Biochemist: The target is a bacterial Fe-S metabolism associated domain-containing protein: MSKIEKWRDEFSFLEGNDRLMYIIDLAKNKTSLPVELRTEDRLVKGCMSQIWIDVGLVEDIVRVYYDSDAMITKGITSVICDCFSDISLSEALAITRDDLNQLGIKELLTAQRRNGLSSLIGNIQTRLQRL

The starting nanobody is: QVQLQESGGGLVQPGGSLRLSCAASGDFSDDFQMGWYRQAPGHQRELVAVKLQLEHELYTESVKGRFTISRDNARKMVYLQMNSLKPEDTAVYYCNAKSRRRGGRPGEYETYWGQGTQVTVSS

The predicted pose of the binder on its target:
Amino acid sequence: MSKIEKWRDEFSFLEGNDRLMYIIDLAKNKTSLPVELRTEDRLVKGCMSQIWIDVGLVEDIVRVYYDSDAMITKGITSVICDCFSDISLSEALAITRDDLNQLGIKELLTAQRRNGLSSLIGNIQTRLQRL
Amino acid sequence: QVQLQESGGGLVQPGGSLRLSCAASGDFSDDFQMGWYRQAPGHQRELVAVKLQLEHELYTESVKGRFTISRDNARKMVYLQMNSLKPEDTAVYYCNAKSRRRGGRPGEYETYWGQGTQVTVSS
């Protein structure tokens, strides 16, 4: 089962505010990008909250690093980043926005946060293409 | 098609403990979620604890560290161990189950509720 399918199934049994509560809980105790690496180059543009992203390869396996200054944003970012992580570059490049729409997160967000989610996904995909 | 039966409610002094049990029976998929919700008079029903499919647990903030959810998948049972009970925990506690429809699309599920069991925390 893909990571997208695992997250989709996890969220599918939660409704409304319960999903948001879980997303905030996911942000707790997460280890993220070191503070010295919160650079302008890593900042995702087009988001209300600050989100930092970096992507790398370890033996052809994608690693996605992230941080954010807001709990719900950090929780959402952690799930999206996990969907791209610990798989091959070719598998990560094949992930589409339609695949990620299966998660059911987009429908929980305000229009402004939906734009931020779109910017986050695009940033990751652009970084993957440069690898 | 799915029946949920709660047990274990009652009257307890502040600081005391109760253990709630819920048995699920009937015809539902192996891919299901169980949990506990509660409703106090004049309040909306709220999530208390849910056993998530990735073996994660979600608790409402007011019960963290005091309540523990556990699950027996083979017997389709879920339990709620409630420790250090407070008068604010007084409510009807409902078992909840969500089960995927057989042959349904991804993300489709049926929701089932028990009749509820009263928990009263009073001196």

Where do they meet?

Structural biologist: At target helix residues Asp9, Glu10, Ser12, Asp18, Met21, Tyr22 and Asp25, and loop residues Phe13, Leu14, Glu15 and Lys28. Numbering is sequential along each chain, with no antibody scheme. The structures are models, so every binding effect is a prediction.

Biochemist: Is the nanobody's Tyr109Phe bad news for binding?

Structural biologist: Neither good nor bad, by prediction. This CDR3 ring still lies against target Ser12 and Phe13, but loses the hydroxyl and its hydrogen bond to Glu15. We keep tyrosine.

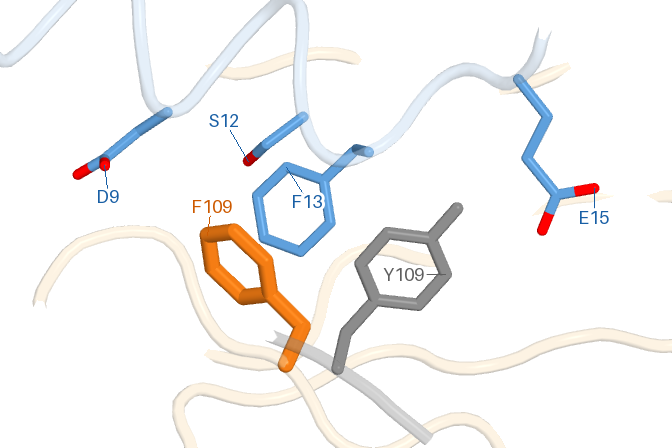
Tyr109Phe near target Ser12, Phe13 and Glu15, with the old side chain gray, the new orange and target residues blue. Each close-up shows one of several predicted models, with close polar atoms joined by dashes; only those that persist from model to model count as bonds in the text.

Biochemist: Estimate whether Leu52Gln with Leu58Ile improves, impairs or maintains binding.

Structural biologist: Likely impairs it badly. In CDR2, Leu52 contacts target Glu10, Leu14 and Tyr22, while Leu58 contacts Leu14, Met21, Tyr22 and Asp25. The substituted nanobody finds no reliable placement, and either change could be responsible.

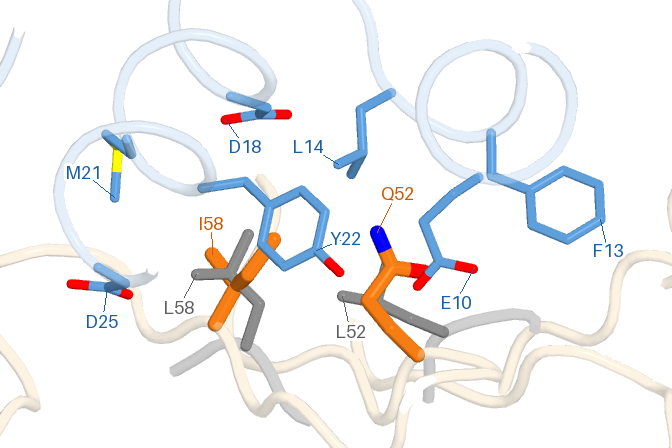
Leu52Gln and Leu58Ile near target Glu10, Leu14, Met21 and Tyr22.

Biochemist: Any binding benefit from Leu58Arg?

Structural biologist: None. It's a severe predicted liability, leaving the binding mode uncertain. A long, charged side chain probably suits the greasy Leu14, Met21 and Tyr22 patch poorly, even with target Asp25 nearby.

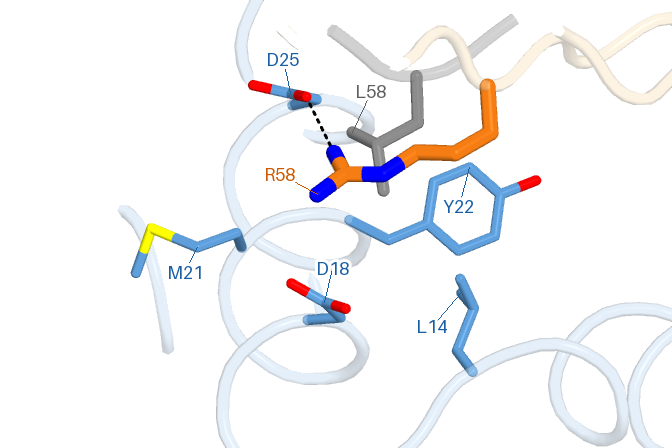
Leu58Arg near target Leu14, Met21, Tyr22 and Asp25.

Biochemist: Is Gln33Met bad news?

Structural biologist: The prediction is neutral. Either CDR1 side chain rests on target Phe13, and framework Leu47 picks up target Met21. Extra hydrophobicity apparently adds little, so glutamine stays.

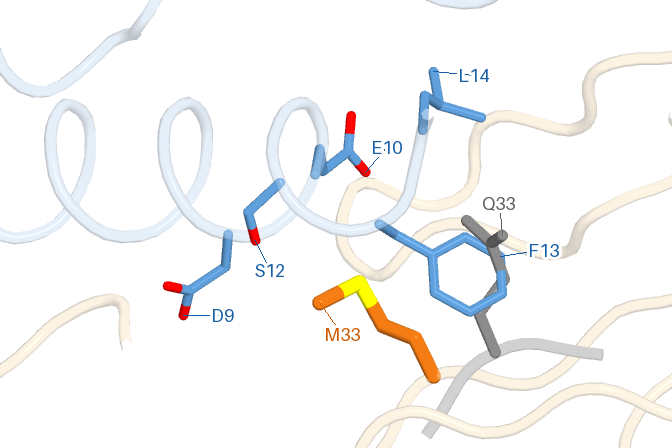
Gln33Met near target Phe13 and Leu14.

Biochemist: Estimate the effect of Glu110Asp.

Structural biologist: It likely improves binding and becomes the working design. This CDR3 acid gets shorter, but neither version touches the target consistently, so contacts don't explain the gain.

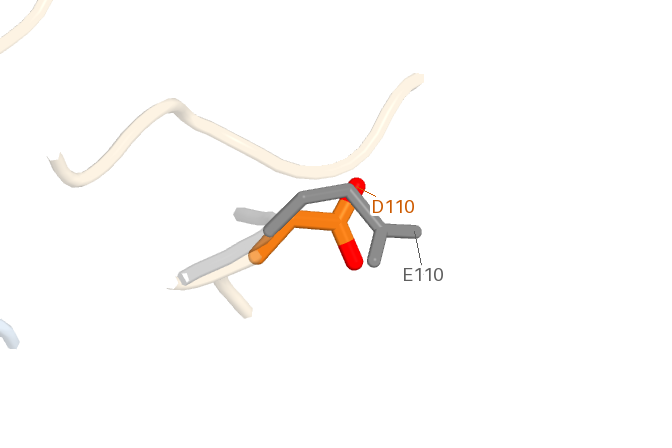
Glu110Asp, with the old binder overlaid on the new pose and no target residue close enough to draw.

Biochemist: Any benefit from Val50Ile?

Structural biologist: None, it's a predicted liability. Both CDR2 side chains only graze target Leu14, and the nanobody's Tyr109 loses contact with target Ser12. The added bulk may nudge neighbouring loops, so valine remains.

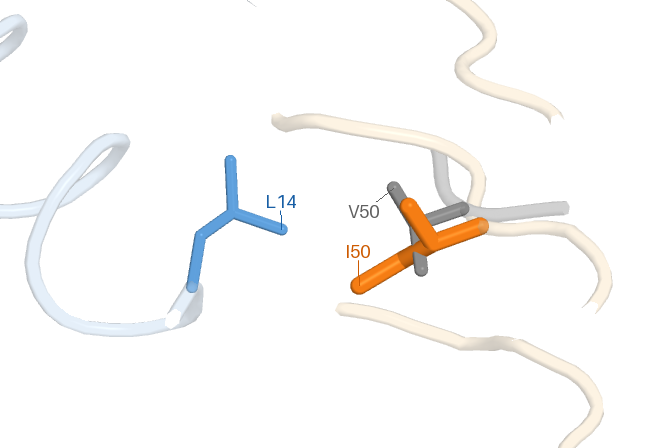
Val50Ile beside target Leu14.

Biochemist: Is Leu58Ala bad news?

Structural biologist: Yes, very bad in the models, with no trustworthy complex. Alanine is probably too small to cover target Leu14, Met21 and Tyr22. Taken with arginine, that suggests both size and nonpolar character matter here.

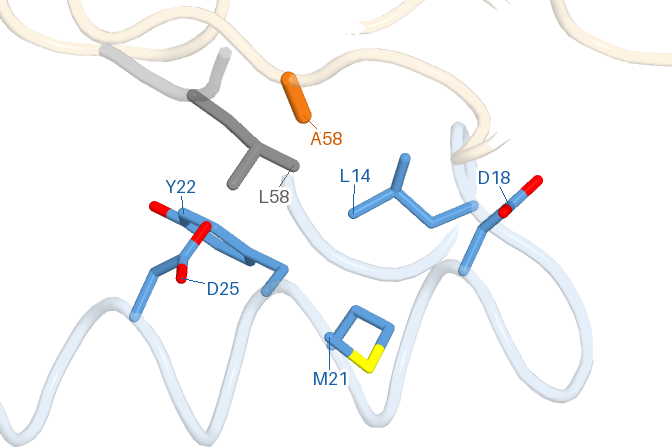
Leu58Ala near target Leu14, Met21 and Tyr22.

Biochemist: Estimate what Gln53Ser with Leu54Glu does.

Structural biologist: It likely improves binding, and both enter the working design. In CDR2, Gln53's backbone hydrogen bond to target Glu10 gives way to a hydrogen bond and packing from Ser53. Leu54 had a backbone bond to Glu10 and touched Lys6, Trp7 and Glu10, whereas Glu54 has no lasting partner.

The nanobody's Glu55 gains a salt bridge to target Lys6, and its His56 trades packing on Tyr22 for packing and hydrogen bonding with Glu10. The loop may simply fit this charged surface better, but neither substitution can be credited alone.

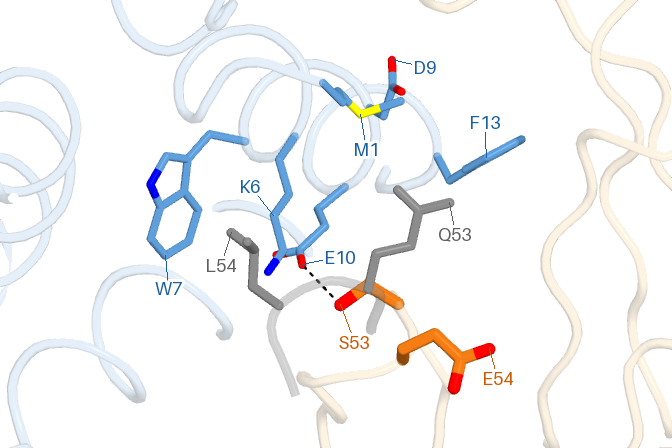
Gln53Ser and Leu54Glu near target Lys6, Trp7 and Glu10.

Biochemist: Any benefit from His56Asn with Tyr109Phe?

Structural biologist: No predicted benefit, no harm, and neither is kept. In CDR2, Asn56 holds target Glu10 but loses histidine's Trp7 contact and Tyr22 hydrogen bond. Phe109 stays on Phe13 and leans on Glu15 instead of bonding to it. The nanobody's Tyr37 gains a hydrogen bond to target Asp18, while its Glu55 and Arg100 lose salt bridges to Lys6 and Asp9.

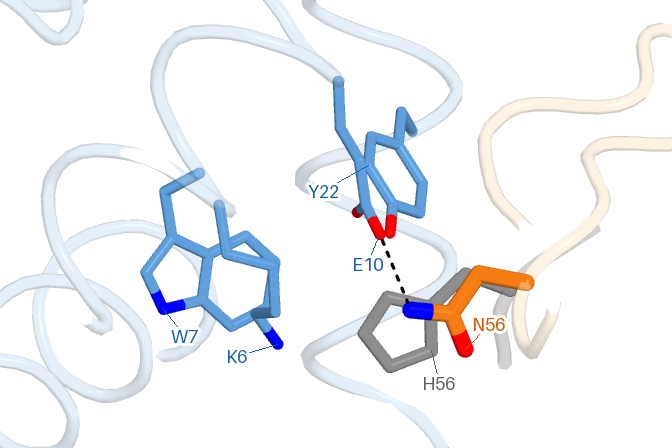
His56Asn near target Trp7, Glu10 and Tyr22.

Biochemist: Is Tyr109Phe alone bad news on this working design?

Structural biologist: Neither good nor bad is expected. The ring keeps target Phe13, and packing again replaces the Glu15 hydrogen bond, apparently an even trade. Tyrosine stays.

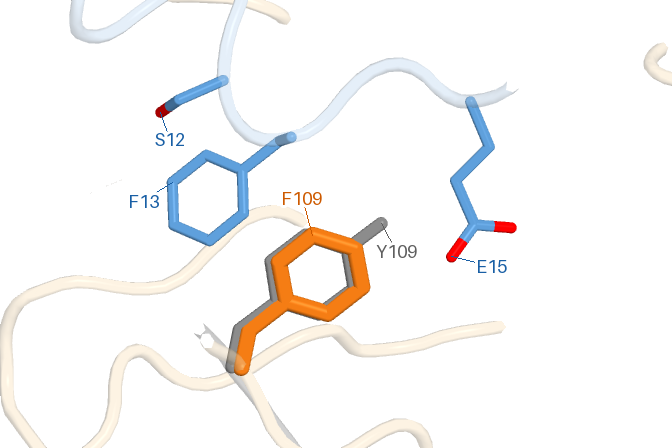
Tyr109Phe near target Ser12, Phe13 and Glu15.

Biochemist: Estimate the effect of Gln33Ala.

Structural biologist: It likely maintains binding. Even alanine reaches target Phe13, though the nanobody's Arg100 slips off that ring. Position 33 seems tolerant in this design, and we leave it as glutamine.

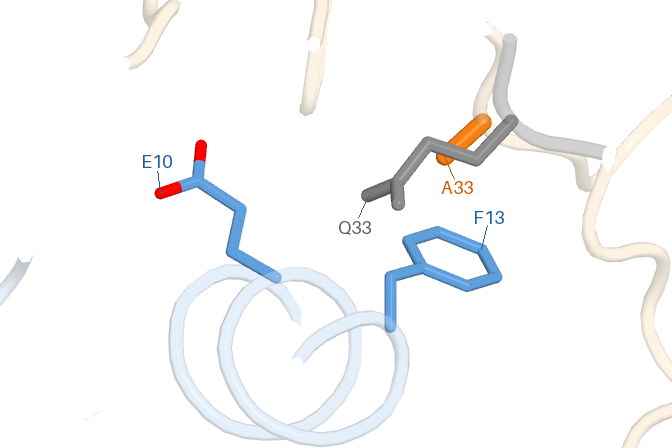
Gln33Ala near target Glu10 and Phe13.

Biochemist: Any benefit from Phe32Lys with Pro106Tyr?

Structural biologist: No benefit or harm is predicted, so we drop both. In CDR1, Phe32 brushes target Phe13, while lysine makes no stable contact. In CDR3, Pro106 now has no regular partner, but tyrosine reaches target Arg8, Ser12 and Gln102 and hydrogen-bonds to the backbone of Gln102 and Leu103. Those contacts may add little, or Lys32 may offset them.

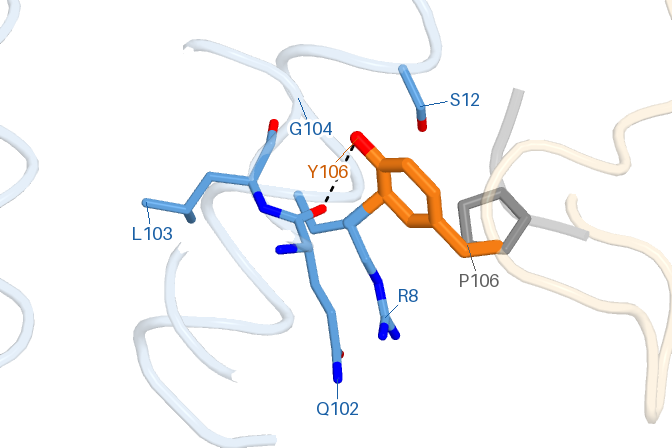
Pro106Tyr near target Arg8, Ser12, Gln102 and Leu103.

Biochemist: Is Asp31Ile bad news?

Structural biologist: Yes, a large predicted loss. This CDR1 aspartate only skims target Phe13, and isoleucine has no persistent contact. Yet the nanobody's Arg100 loses its Ser12 hydrogen bond and Phe13 packing, and Tyr109 loses its Glu15 bond. I infer that aspartate helps position CDR3.

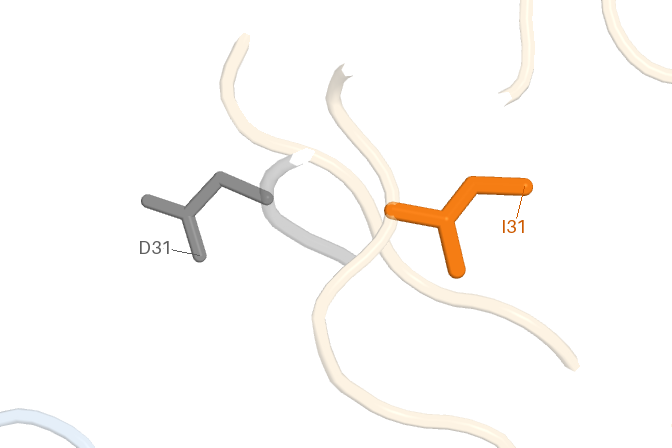
Asp31Ile, with the old binder overlaid on the new pose and no target residue close enough to draw.

Biochemist: Estimate what Pro106Ile does.

Structural biologist: It likely impairs binding. Unlike proline, isoleucine touches target Arg8 and Ser12, but the nanobody's Arg100 ends up near Arg8. Repulsion between those positive charges may outweigh the packing, and isoleucine lacks tyrosine's hydrogen-bonding hydroxyl. Proline stays.

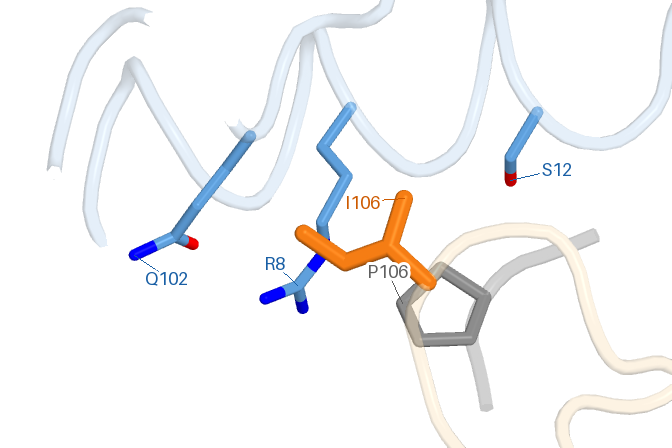
Pro106Ile near target Arg8, Ser12 and Gln102.

Biochemist: Any benefit from His56Asn alone?

Structural biologist: No benefit, no harm in the models. Asparagine keeps the hydrogen bonds to target Glu10 and Tyr22 and the Glu10 packing, losing only Trp7. The ring seems dispensable, though histidine remains.

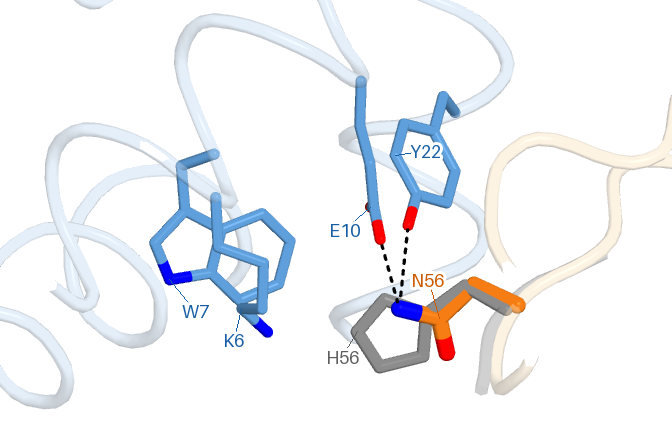
His56Asn near target Trp7, Glu10 and Tyr22.

Biochemist: Is Leu52Arg bad news?

Structural biologist: No, it's predicted good news and joins the working design. Leucine lies against target Glu10, Leu14 and Tyr22. Arginine instead forms a salt bridge with Asp9, hydrogen-bonds to its backbone and rests on Phe13. Its long stem and positive tip plausibly suit an aromatic ring beside an acid.

The nanobody's Asp31 also settles on Phe13, Gln33 bonds to that residue's backbone, and Tyr37 bonds to Asp18. Meanwhile Ser53 releases target Glu10, and Glu55 releases Lys6.

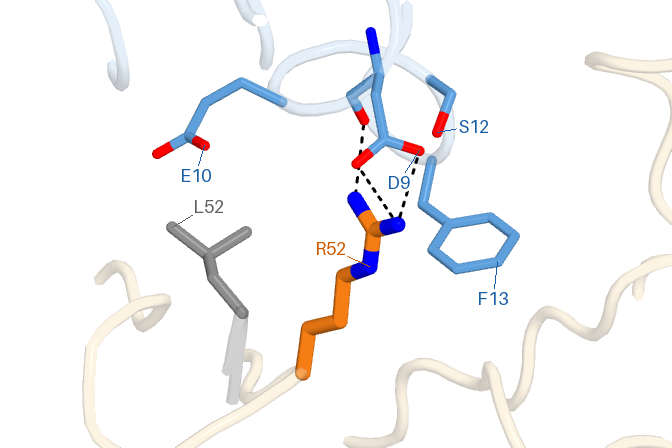
Leu52Arg near target Asp9, Glu10 and Phe13, with the old binder overlaid on the new pose.

Biochemist: Estimate the effect of Tyr109Phe with Arg52 present.

Structural biologist: It likely impairs binding badly, so tyrosine stays. The ring keeps target Ser12, Phe13 and Glu15, but the Glu15 hydrogen bond goes, as does the bond from the nanobody's His56 to target Tyr22. Since earlier rounds tolerated this substitution, the rearranged interface may depend more on the hydroxyl.

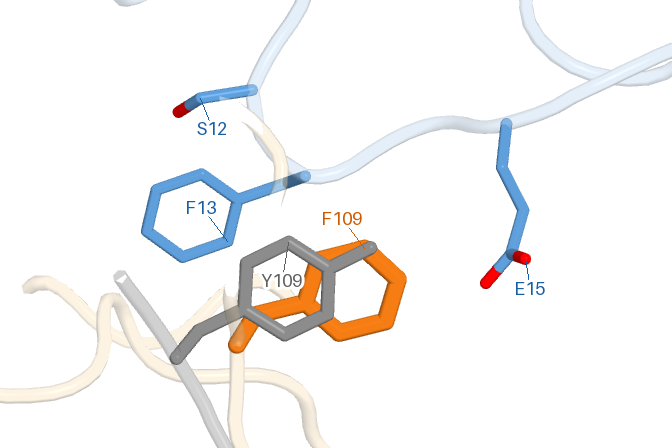
Tyr109Phe near target Ser12, Phe13 and Glu15.

Biochemist: Which design is best overall?

Structural biologist: The one with Leu52Arg, Gln53Ser, Leu54Glu and Glu110Asp. It has a confidently modelled interface and is predicted to bind far better than the start: QVQLQESGGGLVQPGGSLRLSCAASGDFSDDFQMGWYRQAPGHQRELVAVKRSEEHELYTESVKGRFTISRDNARKMVYLQMNSLKPEDTAVYYCNAKSRRRGGRPGEYDTYWGQGTQVTVSS

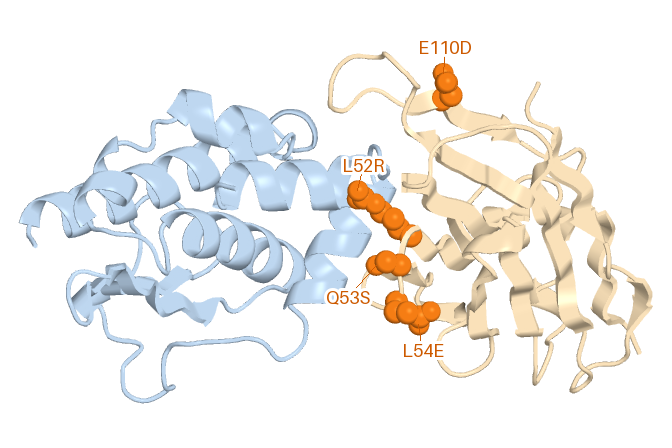
The final complex, with the target pale blue, the binder pale orange and side chains that differ from the start as orange spheres.

Biochemist: What does this target want from a binder?

Structural biologist: The predictions favor hydrophobic cover with well-placed polar partners around it. Binder position 58 wants leucine against target Met21 and Tyr22. Target Phe13 is surrounded by binder residues 31, 33, 52, 98, 100 and 109, with Arg52 and Arg100 also pairing with Asp9. Position 56 suits a hydrogen-bonding side chain for Glu10 and Tyr22. Framework Tyr37, Glu61 and Lys64 meet target Asp18, Lys28 and Asp25 respectively, though none is varied here.

The models also favor Ser53 with Glu54, and aspartates at 31 and 110, despite little direct contact from these. Avoid alanine or arginine at 58, isoleucine at 31, 50 or 106, and, with Arg52 in place, removing the Tyr109 hydroxyl that bonds to target Glu15.